Q: What surface of the target does this binder cover?

A: The binder, a nanobody, covers a stretch of beta strands and adjoining loops on a DUF1579 domain-containing protein from Bacteroides. The strands are rich in aromatic side chains, and the loops carry charged ones. Every structure and binding outcome here is computed rather than measured.

Q: Numbering runs sequentially along each chain, without an antibody scheme.

The target is: MKNLFLSTMIILSMLLGTSEMRAQTTEAQLNQVELLKQYFGTWKSDYKDTTYVFVMTAYGKGMQVNFKASTKGKVIWQCKQVWGYDKESDKILGMLLNRASSSTSFYVSWFISKNVNETIEYVVRNDGKLEKTNSQWKEDFKSRDMFIQSHMINNKTVSMRTFMRVK

The starting nanobody is: QVQLQESGGGLVQPGGSLRLSCTASESISSLLRIGWYRQISGKERELVARIYTIDGDTDYSDSVKGRFTITRDNTKNTVYLQMNSLKRGDTAVYYCNALQMISWSPIEIWGQGTQVTVSS

Modelled complex:
Amino acid sequence: MKNLFLSTMIILSMLLGTSEMRAQTTEAQLNQVELLKQYFGTWKSDYKDTTYVFVMTAYGKGMQVNFKASTKGKVIWQCKQVWGYDKESDKILGMLLNRASSSTSFYVSWFISKNVNETIEYVVRNDGKLEKTNSQWKEDFKSRDMFIQSHMINNKTVSMRTFMRVK
Amino acid sequence: QVQLQESGGGLVQPGGSLRLSCTASESISSLLRIGWYRQISGKERELVARIYTIDGDTDYSDSVKGRFTITRDNTKNTVYLQMNSLKRGDTAVYYCNALQMISWSPIEIWGQGTQVTVSS
């Protein structure tokens, strides 16, 4: 009984690592506003016969985004996005408008590490409440000039593209 | 994510005609493009015809120009492939294909396919 209790406390201390749990805070705390700056600029990805371009511009502590898909030099789809920092949640909140859809979604985005951003999507129900969708995005900054974007639906990757900075 | 269902395949003699249909589970106007690919036995899938939804512009492979016509009916969420002057070389599984934009992500969607056999 005494030995089991002591072993349990030692194991919990080692697993939780009171300095490890407390030392989780010795890594630089992720500054969402500062890390968001990694997005600023123009980014291009080619996928099949279509070119995708993000133009991401600082706006206050957030950003605004113009996104276009083009084939054979013709714009075939585009949208505008706004993203803002929310101090209360420490998250980047977003909204997307496109010409073709009567549906509007809201997004919550945050960096989970210095190089990796995650985004989840919400839609508005008839009763005005938000409902999380089954979409998730991940953007992994491999360098200052390159990120890989993944889109998962129900935890399955359905799209993966590499974006390169255009100067 | 949109679902695509093909119909209208079958057996036809050379010189004959056939019309394929592809019905989408969501509005076609919300897709970037929708159309048809085919897989001839032993070959890779190849483009047959497609429509870009923003302006209705179309692409055809050289092998089908003048013989095949792609059209759409937005009220029925359906695209059609009218195949005229069919040749034995048109024998293939025909797949409906779409590029759907979900937010900022393009997703390529395929139907199950429908067999077209041109044989005397």

Each round is compared with the template, the best design so far. True or false: Trp104Arg, in the binder's CDR3 loop, would boost affinity.

A: True, predicted affinity goes up, and this becomes the template. Tryptophan lies among target residues including Phe54, Phe67, Trp83, Leu96, Tyr107 and Trp137. Arginine keeps only the packing against Trp83, Tyr107 and Trp137, but adds a salt bridge to the target's Glu139. The charge pair plausibly outweighs the lost packing, though contacts also change elsewhere.

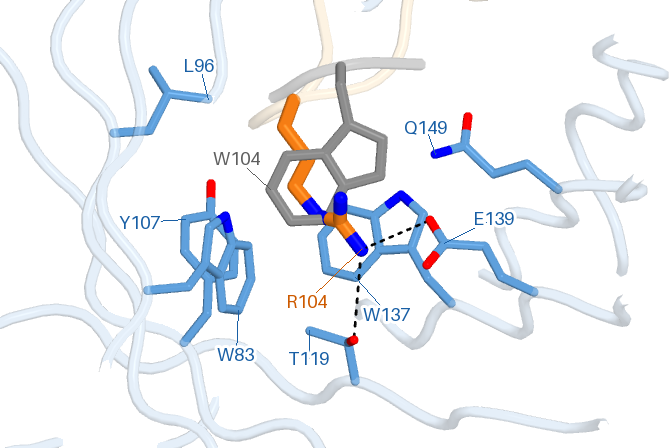
Trp104Arg, with the old side chain gray, the new one orange, and target residues including Trp83, Tyr107, Trp137 and Glu139 blue. These views use one predicted model apiece and draw its polar contacts as dashes; only those that persist from model to model count as bonds in the text.

Q: Up, down or flat: how does Arg104Gln affect binding?

A: Sharply down in the prediction, so arginine stays. Glutamine touches the target's Leu96 but loses the aromatic packing and the bridge to Glu139. A shorter, neutral side chain apparently cannot do arginine's job.

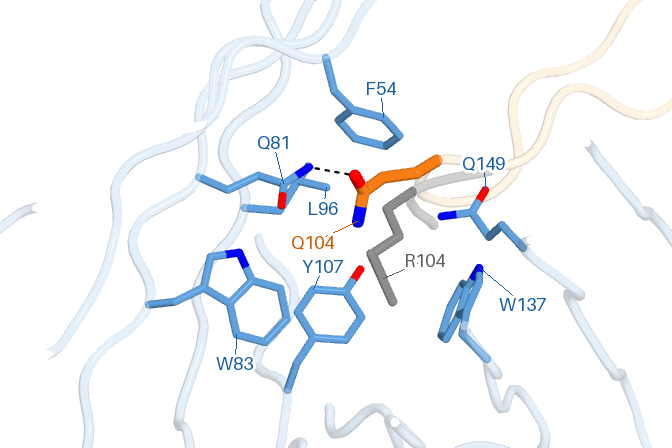
Arg104Gln, with target residues including Trp83, Leu96, Tyr107 and Trp137.

Q: Were the binder to carry Ser103Ala/Ile107Val, both in CDR3, how would it fare?

A: It is predicted to do far worse, and the template stands. Alanine still meets the target's Trp137 but lacks the hydroxyl that hydrogen-bonds to Tyr107 and Glu121. Valine, like isoleucine, rests on the target's Val158. The binder's Ser105 also loses its hydrogen bond to the target's His151. This round cannot apportion blame between the replacements.

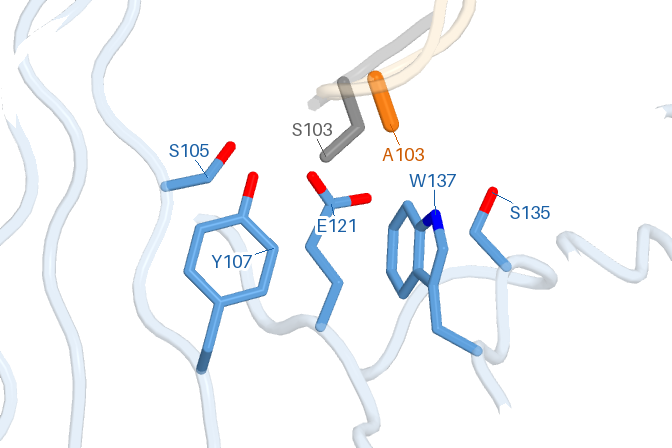
Ser103Ala, with target residues including Tyr107, Glu121 and Trp137.

Q: Is Met101Ser/Pro106Ile, in the same loop, worse at binding than the template?

A: No, it is predicted to be better, and both replacements carry forward. Serine keeps methionine's contact with the target's Trp77. Isoleucine preserves proline's packing against the target's Tyr52 and Phe67 and its backbone hydrogen bond to Arg161, and also reaches Trp77. Fuller coverage of this aromatic patch may help, but neither replacement is tested alone.

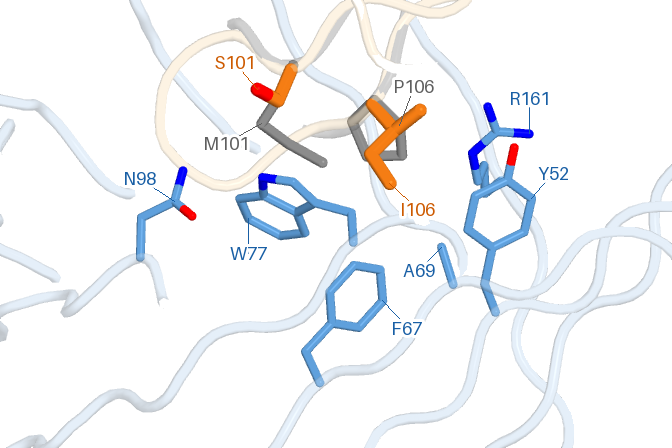
Met101Ser/Pro106Ile, with target residues including Tyr52, Phe67, Trp77 and Arg161.

Q: True or false: Ile54Val, in CDR2, would raise affinity.

A: False; computed affinity stays about level, and the template keeps isoleucine. That residue has no lasting contact with the target, and valine only grazes the target's Lys74 and Val75, so there seems little to gain or lose.

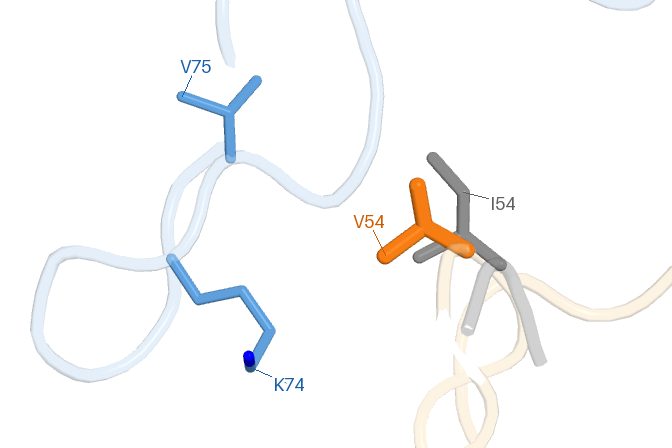
Ile54Val, with the target's Lys74 and Val75.

Q: Does Arg104Phe send binding up, send it down or leave it flat?

A: Predicted binding goes a long way down, so the template is unchanged. Phenylalanine keeps the target's Trp83, Tyr107 and Trp137 as neighbours and adds Leu96 and Thr119, but cannot pair with Glu139. The binder's Ser103 also trades its hydrogen bond to Tyr107 for simple packing. Together with tryptophan and glutamine, this suggests that the pocket, however aromatic, favors a positive charge.

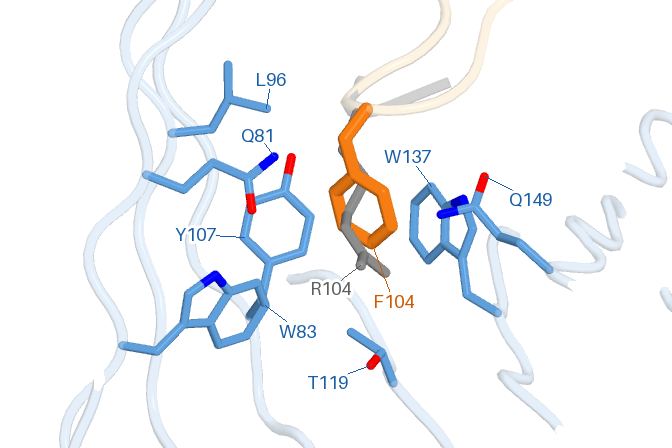
Arg104Phe, with target residues including Trp83, Leu96, Tyr107 and Trp137.

Q: How would the binder fare with Asp55Trp in CDR2?

A: Far worse than the template, by prediction, so aspartate stays. Its salt bridge to the target's Lys74 disappears, and tryptophan lies against the target's Arg125 and Glu131 as the binder shifts position. The binder's Tyr52 and Asp57 stop packing against Lys74 too. The new contacts apparently cannot repay the loosened hold on that lysine.

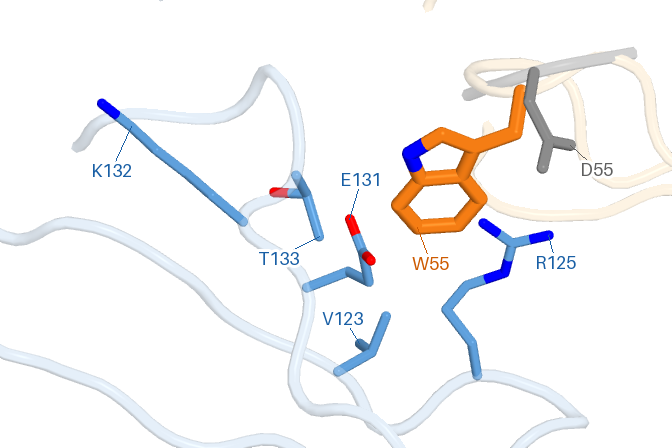
Asp55Trp, with the old binder laid onto the new pose and target residues including Arg125 and Glu131.

Q: Does Ser103Gly bind worse than the template?

A: No, they are predicted to be comparable, and serine is retained. Glycine gives up the hydrogen bonds to the target's Tyr107 and Glu121 and only skims the surface, while the binder's Arg104 gains contact with the target's Leu96. Those bonds therefore look dispensable, and their loss alone is unlikely to explain Ser103Ala/Ile107Val.

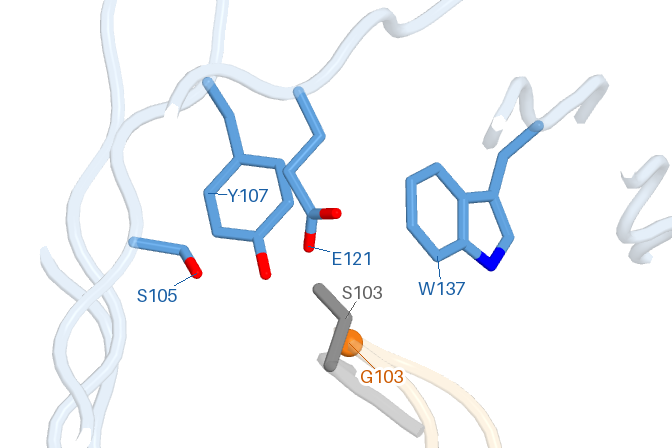
Ser103Gly, with the target's Ser105, Tyr107, Glu121 and Trp137.

Q: True or false: Arg33Thr, in CDR1, would strengthen binding.

A: True, modelled affinity rises, and threonine joins the template. Arginine's hydrogen bonds to the target's Thr50 and Thr71 give way to packing against Ile76. The binder's framework Tyr37 now meets the target's Lys48, and the binder's Asp59 meets Lys72, although it also nears the target's like-charged Asp49. A smaller side chain may let this face settle more snugly.

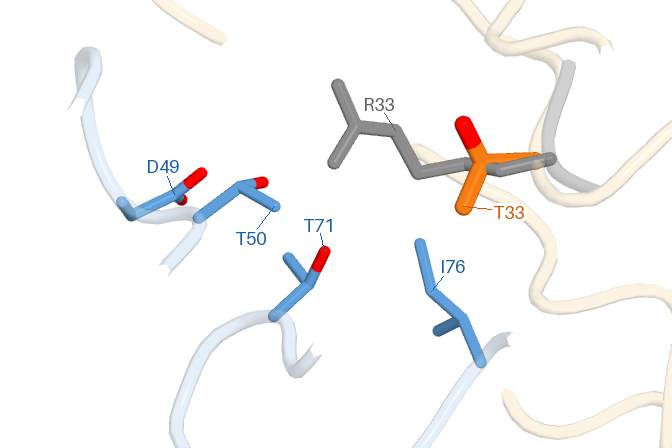
Arg33Thr, with the target's Asp49, Thr50, Thr71 and Ile76.

Q: Up, down or flat for Arg50Met/Ser103Tyr, spanning CDR2 and CDR3?

A: Steeply down in the prediction, and neither is kept. Arginine bridges to the target's Asp49, whereas methionine finds no stable partner. Tyrosine exchanges serine's hydrogen bonds for others to the target's Gln81 and Thr119, and lies against Trp83, Tyr107 and Trp137. The binder shifts, and its Thr33 and Tyr37 lose their packing. Lost charge, added bulk or both could be responsible.

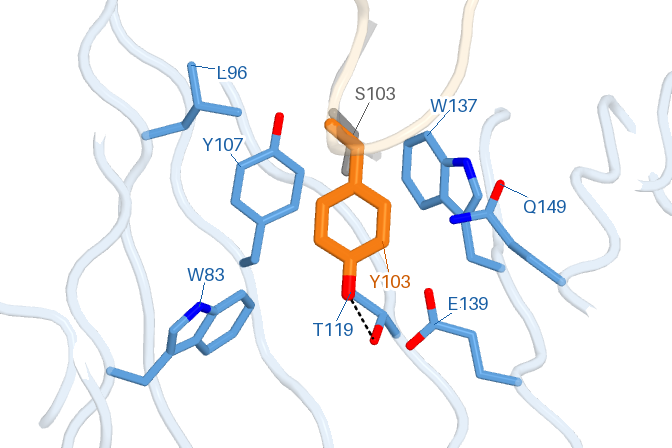
Ser103Tyr, with the old binder laid onto the new pose and target residues including Trp83, Tyr107, Thr119 and Trp137.

Q: Were the binder to carry Ile102Leu/Arg104Phe in CDR3, how would it compare?

A: It is expected to bind less well, so the template holds. Leucine keeps the target's His151 but loses Ile153, and phenylalanine again swaps the Glu139 bridge for extra packing. Since Arg104Phe is unfavorable alone, it is the likelier cause; leucine's own effect is unresolved.

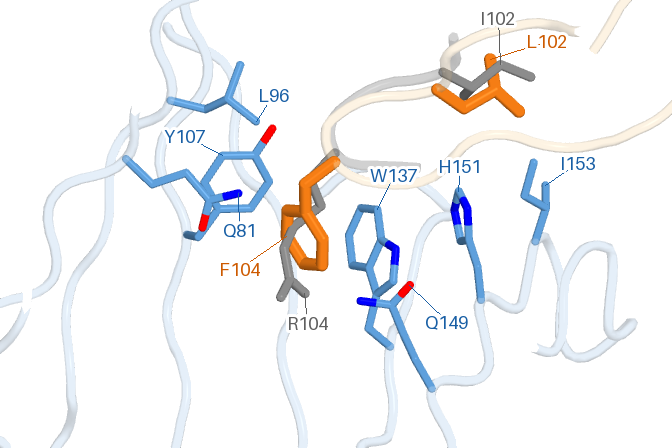
Ile102Leu/Arg104Phe, with target residues including Tyr107, Trp137, His151 and Ile153.

Q: Is Leu32Phe, in CDR1, worse at binding than the template?

A: Yes, it is predicted to be far worse, and leucine stays. Both side chains sit against the target's Ile76 and Trp77, so their own contacts do not explain the drop. However, the binder's Thr33 and Tyr37 lose their packing, and its Ser101 loses a hydrogen bond to Trp77. The larger ring may disturb the surrounding fit.

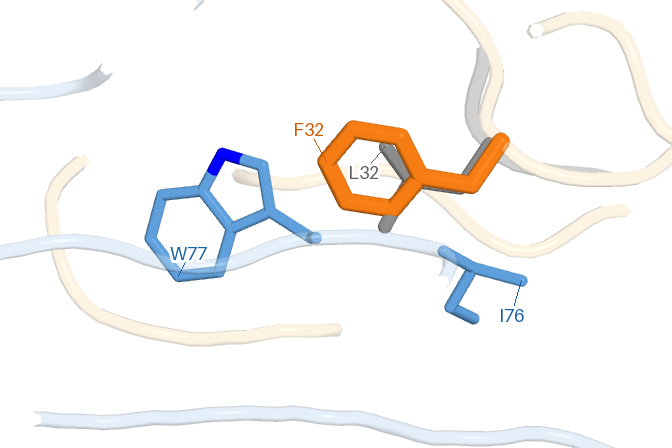
Leu32Phe, with the target's Ile76 and Trp77.

Q: True or false: Arg50Leu/Asp55Asn, in CDR2, would boost affinity.

A: False; predicted affinity falls a great deal, and both are discarded. The salt bridges to the target's Asp49 and Lys74 vanish, leaving leucine just brushing Thr71 and asparagine just brushing Lys74. Removing arginine's positive charge from beside the target's Lys72 apparently does not compensate. The bridges probably matter, though their shares cannot be separated.

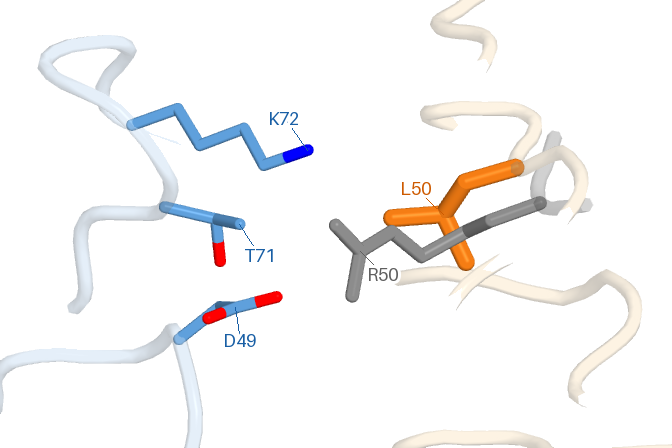
Arg50Leu, with the target's Asp49, Thr71 and Lys72.

Q: Up, down or flat: what does Ile107Lys do in CDR3?

A: Computed binding goes far down, so isoleucine remains. It rests against the target's Val158, whereas lysine makes only glancing contact with Ile153 and Val158. The binder's Ile102 also loses Ile153, and its Thr33 and Tyr37 lose their packing. A charged side chain seems ill suited to this nonpolar patch.

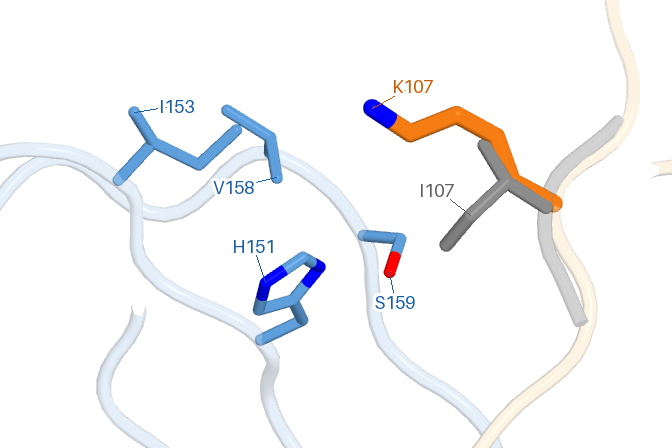
Ile107Lys, with the target's His151, Ile153, Val158 and Ser159.

Q: How would Ser101Met/Arg104Phe fare against the template?

A: Much worse, according to the prediction, and neither is adopted. Methionine touches the target's Trp77 but lacks serine's hydrogen bond to it. Phenylalanine again forfeits Glu139, and the binder's Ser103 loses its hydrogen bond to the target's Tyr107. Arg104Phe could account for the drop alone, so methionine's part is uncertain.

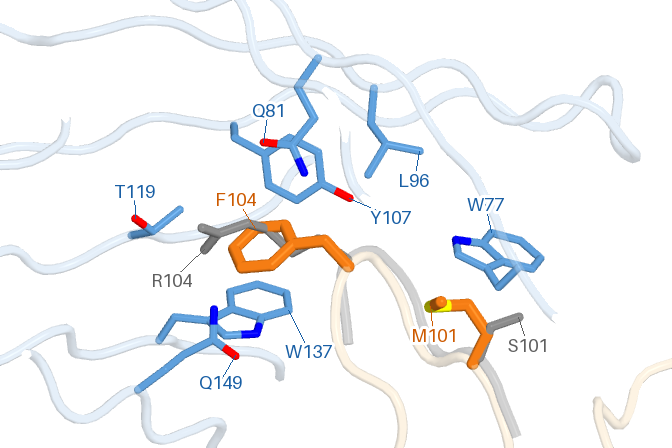
Ser101Met/Arg104Phe, with target residues including Trp77, Leu96, Tyr107 and Trp137.

Q: Which design is best overall?

A: The one carrying Arg33Thr/Met101Ser/Trp104Arg/Pro106Ile. It is predicted to bind far better than the starting nanobody, and its interface is modelled with confidence.

Its sequence is: QVQLQESGGGLVQPGGSLRLSCTASESISSLLTIGWYRQISGKERELVARIYTIDGDTDYSDSVKGRFTITRDNTKNTVYLQMNSLKRGDTAVYYCNALQSISRSIIEIWGQGTQVTVSS

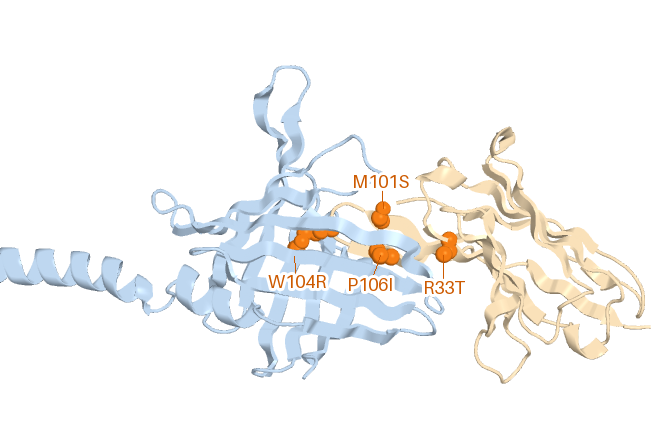
The whole final complex, with the target pale blue, the binder pale orange, and side chains that differ from the start as orange spheres.

Q: What does this target want from a binder?

A: In CDR3, the predictions favor arginine at binder position 104, long enough to lie among aromatic rings and charged to meet the target's Glu139. They favor the binder's Ser101 and Ile106 as a pair around the target's Trp77, and nonpolar Ile107 against the target's Val158. Binder position 103 accepts serine or glycine.

In CDR1, they favor Leu32 and a compact Thr33 against the target's Ile76. In CDR2, they favor keeping Arg50 and Asp55 opposite the target's Asp49 and Lys74, although Arg50 is only ever replaced alongside another residue. Binder position 54 takes isoleucine or valine about equally well.

The predictions argue against glutamine or the aromatics tried at binder position 104, bulky rings at 32 and 55, lysine at 107, and neutralizing the CDR2 salt bridges. On this surface they favor matched charges and well-fitting side chains over added aromatic bulk.